# Designing a nanobody against a DUF4911 protein

The target is a DUF4911 domain-containing protein from an unclassified Erysipelothrix.

Target sequence: MILVSSPLKRDFIVELIDGYEIDGFTFKHEKSEGMKLFFSTNKPEELDKAIRHVKDRIKGSDLGRTLFFQVVAA

Starting nanobody, numbered sequentially along the chain: QVQLQESGGGLEQPGGSLRLSCATSGVLSSLDQVGWYRQAPGKQRELVATFNSDGYTYYADFVEGRFTISRDNAKNTVYLQMNGLRPEDTAVYYCHAVKWDESLLEFIEYWGQGTQVTVSS

Predicted complex (target, then binder):
């Protein structure tokens, strides 16, 4: 499980990550709890790579590169 | 533990100005994000403006360039300069801050008690 915590723009982050596909990874939004967004991946054994893909996806967007957020294993 | 105390609210006429202050009990620069929310009667609390520790600022669309957020790290104080006030700006304005807690892996939120801003119609 991947936890994205963001004080702002959580709907934007969900829209950006849910259903995103890269390098054989896929991501699914599972739930939101306050500032916490939980995602699953099809490759849970490669969780460190999955987390990097999520970080890169957010930082690669115009809005996302200005956000303060954390991405961690949950 | 961080405590936030707002001041500077009051009654104004349309087109008028107010400056809100938020004093923090700790070191302002140690907070990851600090800003302002507002809540009008019968409405949900909504973001007005916020300042990240990395220097980015965010304003809600309804601000339309009328408000400016700023800070004074030496005084541990955040400000909201409100110009061009409108009756729809009438609300309680809250100072809000977050800090990432590495042990809990979550943002800890802090809220002030609020200061009333009233713009006559």
């Amino acid at each position: 499980m991947i936890l994205v915590s963001s004080p702002l723009k959580r709907d934007f982050i969900v829209e950006l990550i849910d259903g995103y596909e890269i390098d054989g990874f896929t991501f699914k939004h599972e739930k939101s709890e306050g500032m916490k967004l939980f995602f699953s991946t099809n490759k849970p054994e490669e969780l460190d790579k999955a987390i990097r893909h999520v970080k890169d996806r957010i930082k690669g967007s115009d809005l996302g590169r200005t956000l303060f957020f954390q991405v961690v294993a949950a | 533990q961080v405590q936030l105390q707002e001041s500077g609210g009051g009654l104004e006429q349309p087109g008028g100005s107010l400056r809100l202050s938020c004093a923090t009990s700790g070191v302002l620069s140690s907070l990851d994000q600090v800003g302002w929310y507002r809540q009008a009667p019968g409405k949900q609390r909504e973001l007005v403006a916020t300042f990240n520790s990395d220097g980015y600022t965010y304003y809600a669309d309804f601000v339309e360039g009328r408000f400016t957020i700023s800070r004074d790290n030496a005084k541990n104080t955040v400000y909201l300069q409100m110009n061009g006030l409108r009756p729809e700006d009438t609300a309680v304005y809250y100072c809000h801050a977050v800090k990432w807690d590495e042990s809990l892996l979550e943002f800890i939120e802090y809220w002030g008690q609020g200061t009333q801003v009233t713009v006559s119609s």

All structures and effects described here are computed predictions, with no experimental test behind them.

## The contacts around target Phe68 and Thr66

The first variant combines D32Y in CDR1 with L105I in CDR3, and predicted binding is greatly reduced. In the starting design, binder Asp32 rests against target Phe68, while binder Leu105 only grazes the target. The variant cannot be placed reliably, so no contacts explain the loss or single out either substitution. The starting design remains the template, the best design so far, on which each variant is built.

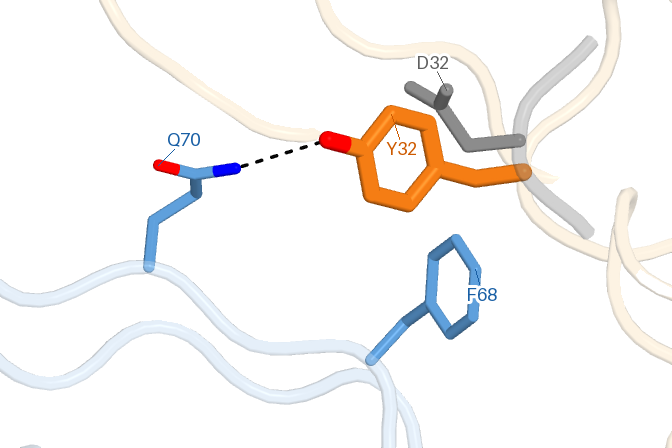
D32Y beside target Phe68 and Gln70, with the old side chain in gray, the new one in orange and target residues in blue. Dashes in these pictures mark polar contacts in a single prediction; the description keeps to bonds found in a majority of the models.

Pairing D32E with Y56H in CDR2 is predicted to destabilize the complex. Glutamate keeps the contact with target Phe68, but histidine hardly reaches target Thr66, which the tyrosine lay against. The smaller ring may be responsible, although the two substitutions are not separated.

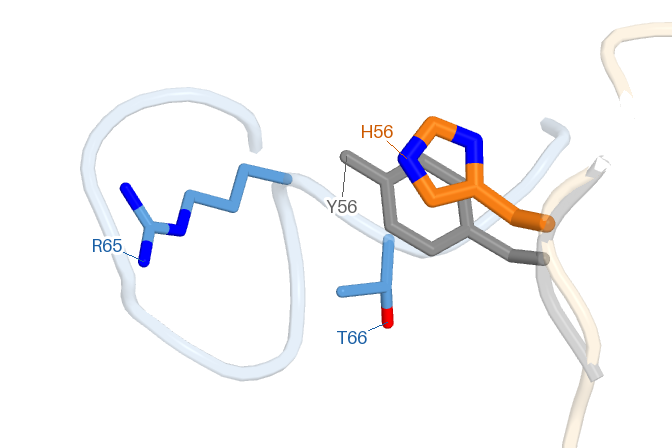
Y56H next to target Arg65 and Thr66.

## CDR3 and the target strands

E106W is predicted to be severely damaging. Binder Glu106 forms a salt bridge with target Lys36, and with tryptophan there is no dependable model of the complex. A bulky, neutral ring cannot pair with the lysine's charge as a carboxylate does, which plausibly accounts for the loss.

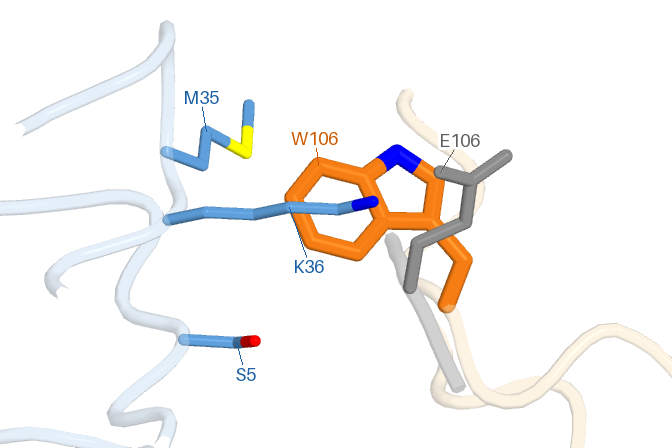
E106W with target Ser5, Met35 and Lys36.

With W100R, predicted affinity is much lower. Binder Trp100 lies across target strand residues Ser5 and Gln70, whereas the arginine variant has no well-defined binding position. Although both partners are polar, this surface seems to suit a broad, flat ring better than a flexible, charged chain.

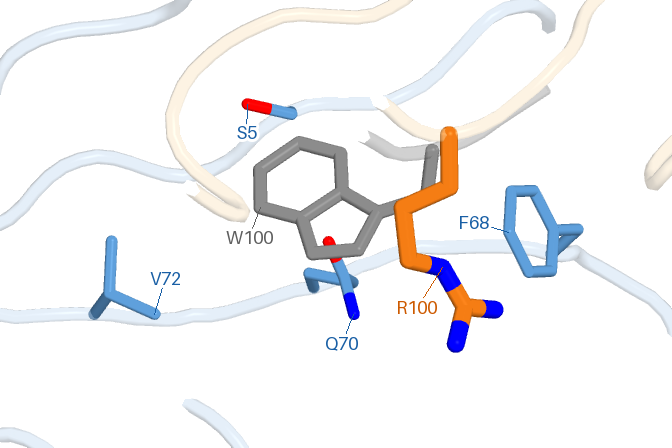
W100R among target Ser5, Phe68, Gln70 and Val72.

## CDR2 along the target's loops and helical residues

T50I together with S53D is expected to reduce affinity. Both tighten a marginal contact: binder Ile50 now meets target Leu8, and binder Asp53 meets target Phe68. Closer contact is therefore not enough. One possible cost is stripping water from a carboxylate beside a nonpolar ring, but either substitution could be at fault.

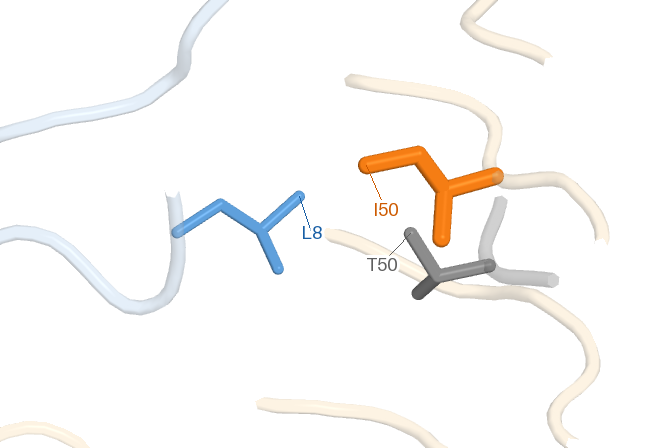
T50I beside target Leu8.

Predicted binding is also reduced by D54E. Binder Asp54 has no consistent partner in this template, and the longer glutamate just brushes target Lys59. Elsewhere, binder Tyr56 gains contact with target Arg65, and binder Tyr58 with target Leu63. These gains leave the outcome unexplained.

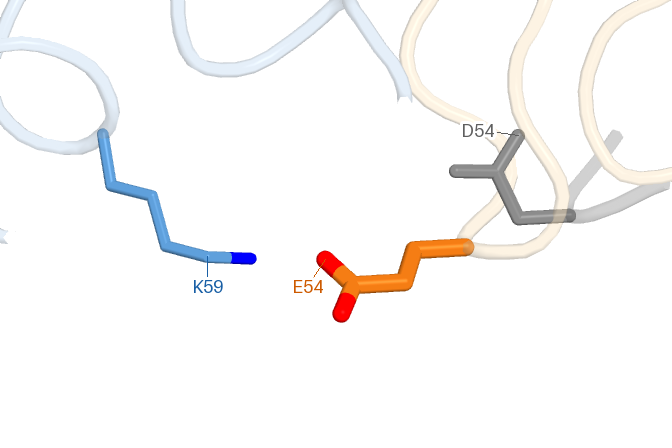
D54E near target Lys59.

Y56S is predicted to be damaging. Serine keeps only a glancing contact with target Thr66, and a new contact between binder Tyr58 and target Leu63 does not compensate. This single substitution suggests that the tyrosine ring at position 56 supplies useful reach and surface.

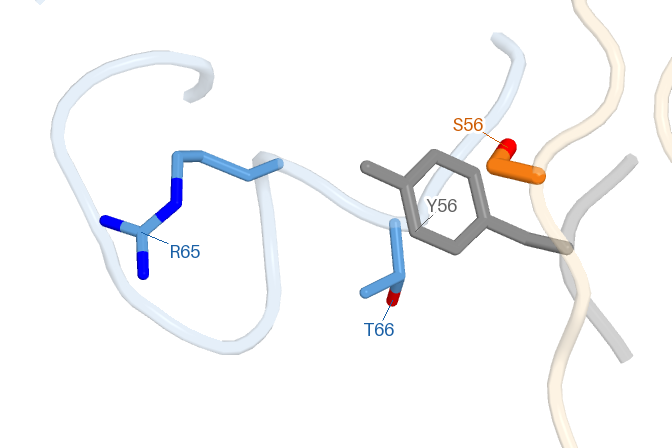
Y56S alongside target Arg65 and Thr66.

At the same position, Y56L lowers predicted affinity. Leucine preserves the contact with target Thr66, and binder Gln33 gains a hydrogen bond to that residue's backbone. Binder Tyr37 and Tyr58 also reach target Leu8 and Leu63, respectively. The contacts offer no clear cause, though tyrosine's flat ring or hydroxyl may provide something an aliphatic chain lacks.

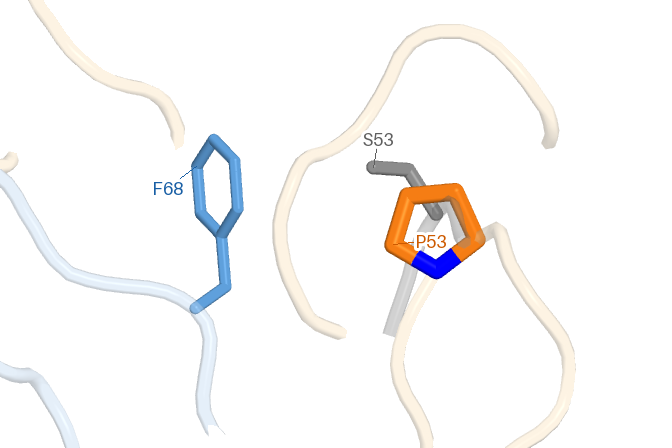
S53P near target Phe68.



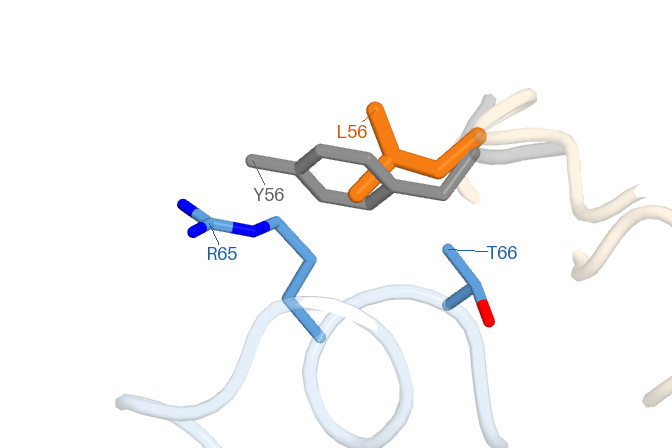
Y56L with target Arg65 and Thr66, the old binder superimposed on the new pose.

Just before Y56L in the series comes the combination of S53P with H96L in CDR3, which is predicted to destabilize the complex. Proline loses the serine's faint contact with target Phe68, and binder position 96 has no lasting target partner before or after. The cause may lie within the nanobody, for example in proline's restriction of the loop backbone. The starting design is still the template.

## The target loop at Pro7 and Leu8

Q33M in CDR1 improves predicted binding. Methionine contacts target Pro7 and Leu8, just as glutamine did. Both partners are nonpolar, so exchanging a polar amide for a flexible, hydrophobic chain of similar length probably gives a better chemical match. This variant becomes the template.

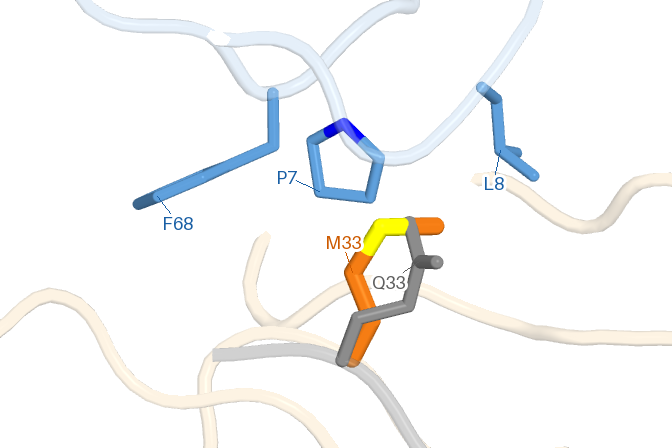
Q33M against target Pro7, Leu8 and Phe68.

V98G in CDR3 is expected to reduce affinity sharply. Binder Val98 sits against target Pro7, and glycine has no side chain to keep that contact. The effects spread: binder Tyr58 loses its interactions with target Leu8, Thr66 and Leu67, while binder Leu47 and Asn52 gain contacts. A gap beside the proline and a looser CDR3 could both contribute.

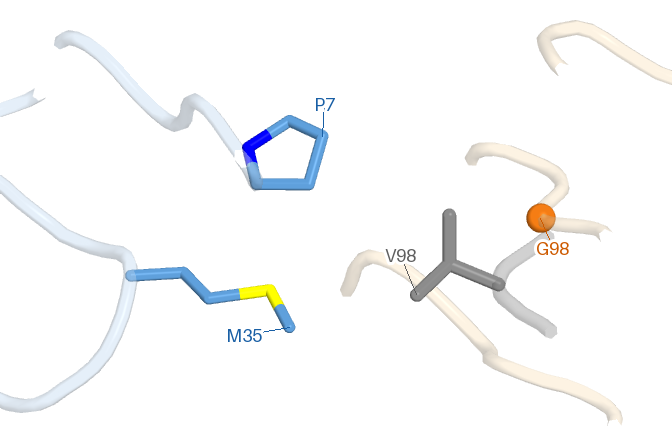
V98G near target Pro7 and Met35.

The combination of S53N and F107I is predicted to be advantageous. Binder Asn53, like serine, only skims target Phe68. Binder Ile107 keeps the phenylalanine's contacts with target Ser5, Pro7, Met35 and Phe68, giving up Gln70 and adding Ser6. Binder Asn52 gains a hydrogen bond to the backbone of target Arg65, and binder Leu47 replaces Tyr58 against target Leu8. A compact, branched side chain at 107 may let the surfaces fit better, but the credit cannot be divided. Both substitutions enter the template.

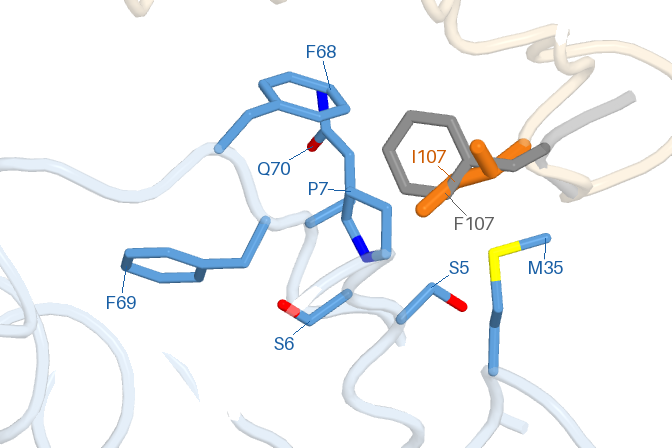
F107I surrounded by target Ser5, Ser6, Pro7, Met35, Phe68 and Gln70.

For M33Q with I107A, predicted affinity is far lower. Binder Gln33 leaves target Pro7 and Leu8 and instead hydrogen bonds to the backbone of target Thr66 and Phe68. Binder Ala107 retains only target Pro7 from the isoleucine's broad patch. Both substitutions remove hydrophobic surface, which the new hydrogen bonds apparently cannot replace.

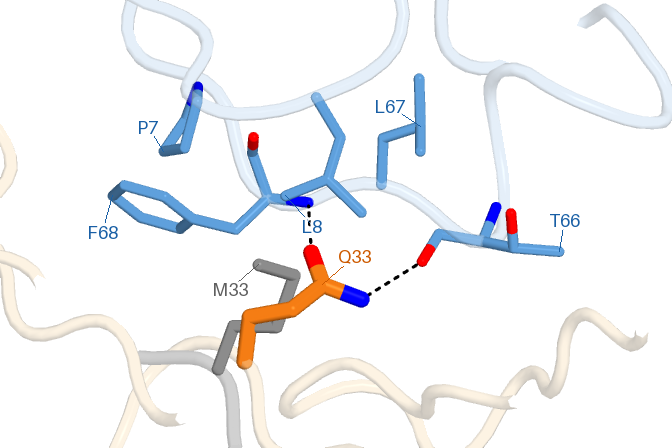
M33Q with target Pro7, Leu8, Thr66, Leu67 and Phe68.

## The surface from target Lys9 to Thr66

Y58L in CDR2 is predicted to stabilize the complex. In the current template, binder Tyr58 hydrogen bonds to target Lys9 and lies against both Lys9 and Leu63. Leucine makes only light contact with these and with target Leu8, Thr66 and Leu67. Meanwhile, binder Asn53 settles against target Phe68, and binder Val98 leaves target Pro7. The contacts do not readily explain the gain, though a smaller side chain may relieve crowding. Leu58 is carried forward.

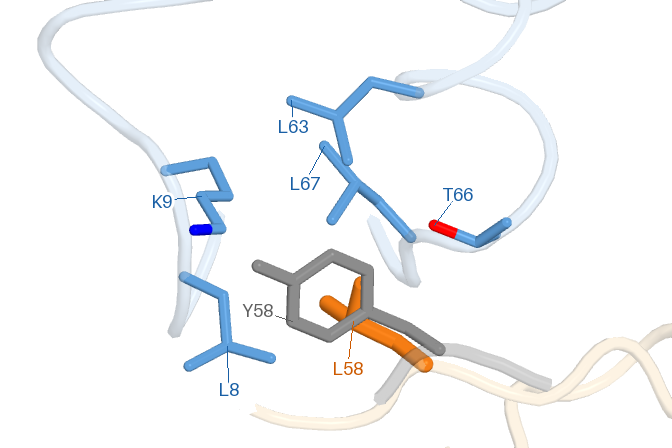
Y58L among target Leu8, Lys9, Leu63, Thr66 and Leu67.

Combining M33Y with Y56Q greatly reduces predicted binding. Binder Tyr33 gives up target Pro7 and Leu8 for Leu67 and a hydrogen bond to the Thr66 backbone, while binder Gln56 loses target Arg65 and Thr66. The nanobody shifts on the target, and its Asn52 also loses hold of target Thr66. A rigid ring at 33, the missing ring at 56, or both may drive the move.

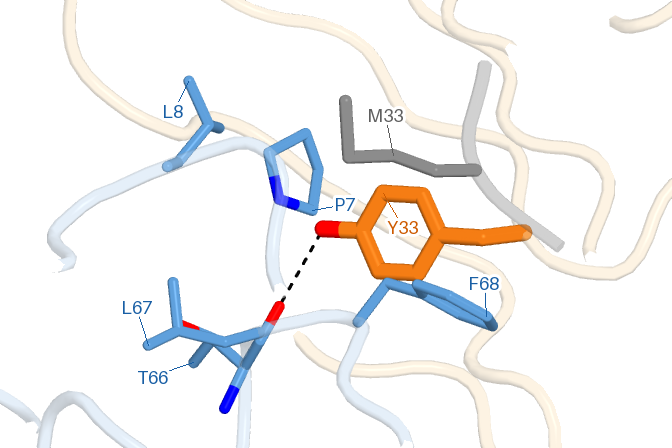
M33Y beside target Pro7, Leu8, Thr66, Leu67 and Phe68.

## Acidic binder residues beside target Met35 and Phe68

E109Y in CDR3 is predicted to destabilize the complex strongly. Tyrosine keeps the glutamate's contact with target Met35 and adds target Pro7, so no lost contact accounts for the result. The negative charge may matter, or the ring may be too bulky.

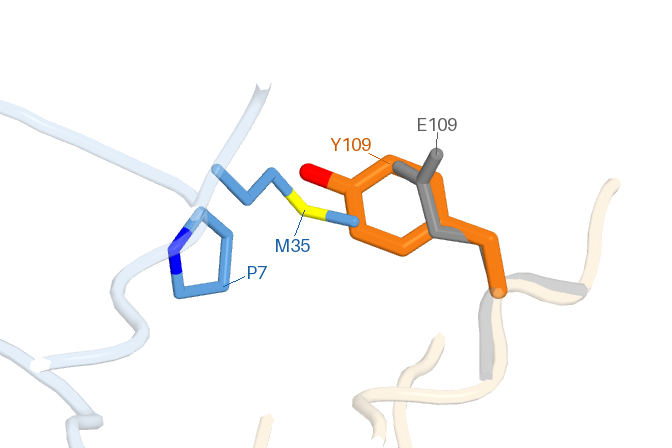
E109Y next to target Pro7 and Met35.

D32Y, now on its own, is expected to reduce affinity. Tyrosine contacts target Phe68 as aspartate did, but binder Asn53 loses its contact with that ring, while binder Leu105 gains one with target Val72. The larger side chain may compete with its neighbours for space around the phenylalanine.

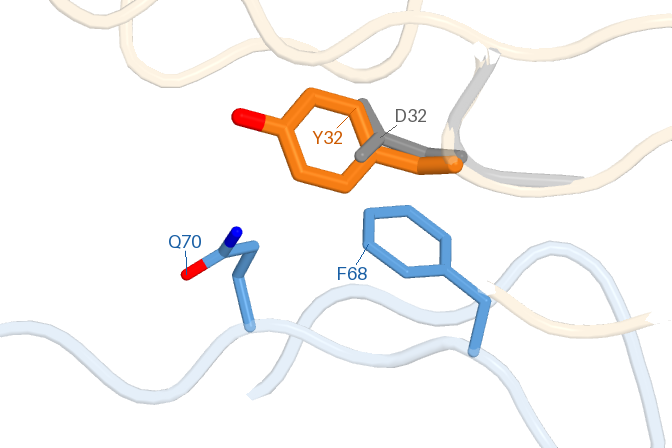
D32Y with target Phe68 and Gln70.

## The whole interface

The best design carries Q33M, S53N, Y58L and F107I. Its predicted affinity is much higher than that of the starting nanobody, and its interface is modelled with confidence.

Final sequence: QVQLQESGGGLEQPGGSLRLSCATSGVLSSLDMVGWYRQAPGKQRELVATFNNDGYTLYADFVEGRFTISRDNAKNTVYLQMNGLRPEDTAVYYCHAVKWDESLLEIIEYWGQGTQVTVSS

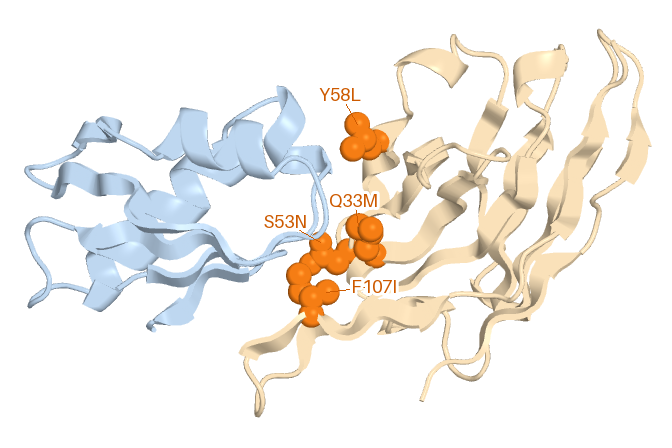
The final complex, with the target in pale blue, the binder in pale orange and side chains that differ from the start as orange spheres.

The predictions favor medium-sized hydrophobic side chains against the target's nonpolar patch of Pro7, Leu8, Met35 and Phe68. Binder Met33 and Ile107 cover it, supported by Val98 and framework Leu47. Nearby, leucine is preferred to tyrosine at binder position 58. Aromatic rings are favored at binder Trp100, over the target strands, and binder Tyr56, against target Arg65 and Thr66.

Polar contacts complete the modelled interface. Binder Asn52 hydrogen bonds to the target backbone from Arg65 to Leu67, and binder Glu106 and Asp54 form salt bridges with target Lys36 and Lys59, respectively. Binder Asp32 and Asn53 both lie against target Phe68.

The predictions disfavor large aromatic residues in place of the acids at binder positions 32, 106 and 109, as well as replacing the rings at 56 and 100 or removing the side chain at 98. Alanine at 107 and tyrosine at 33 also look unfavorable, although each appears only alongside another substitution. Throughout, matching a side chain's size and chemistry to its site appears to matter more than adding contacts.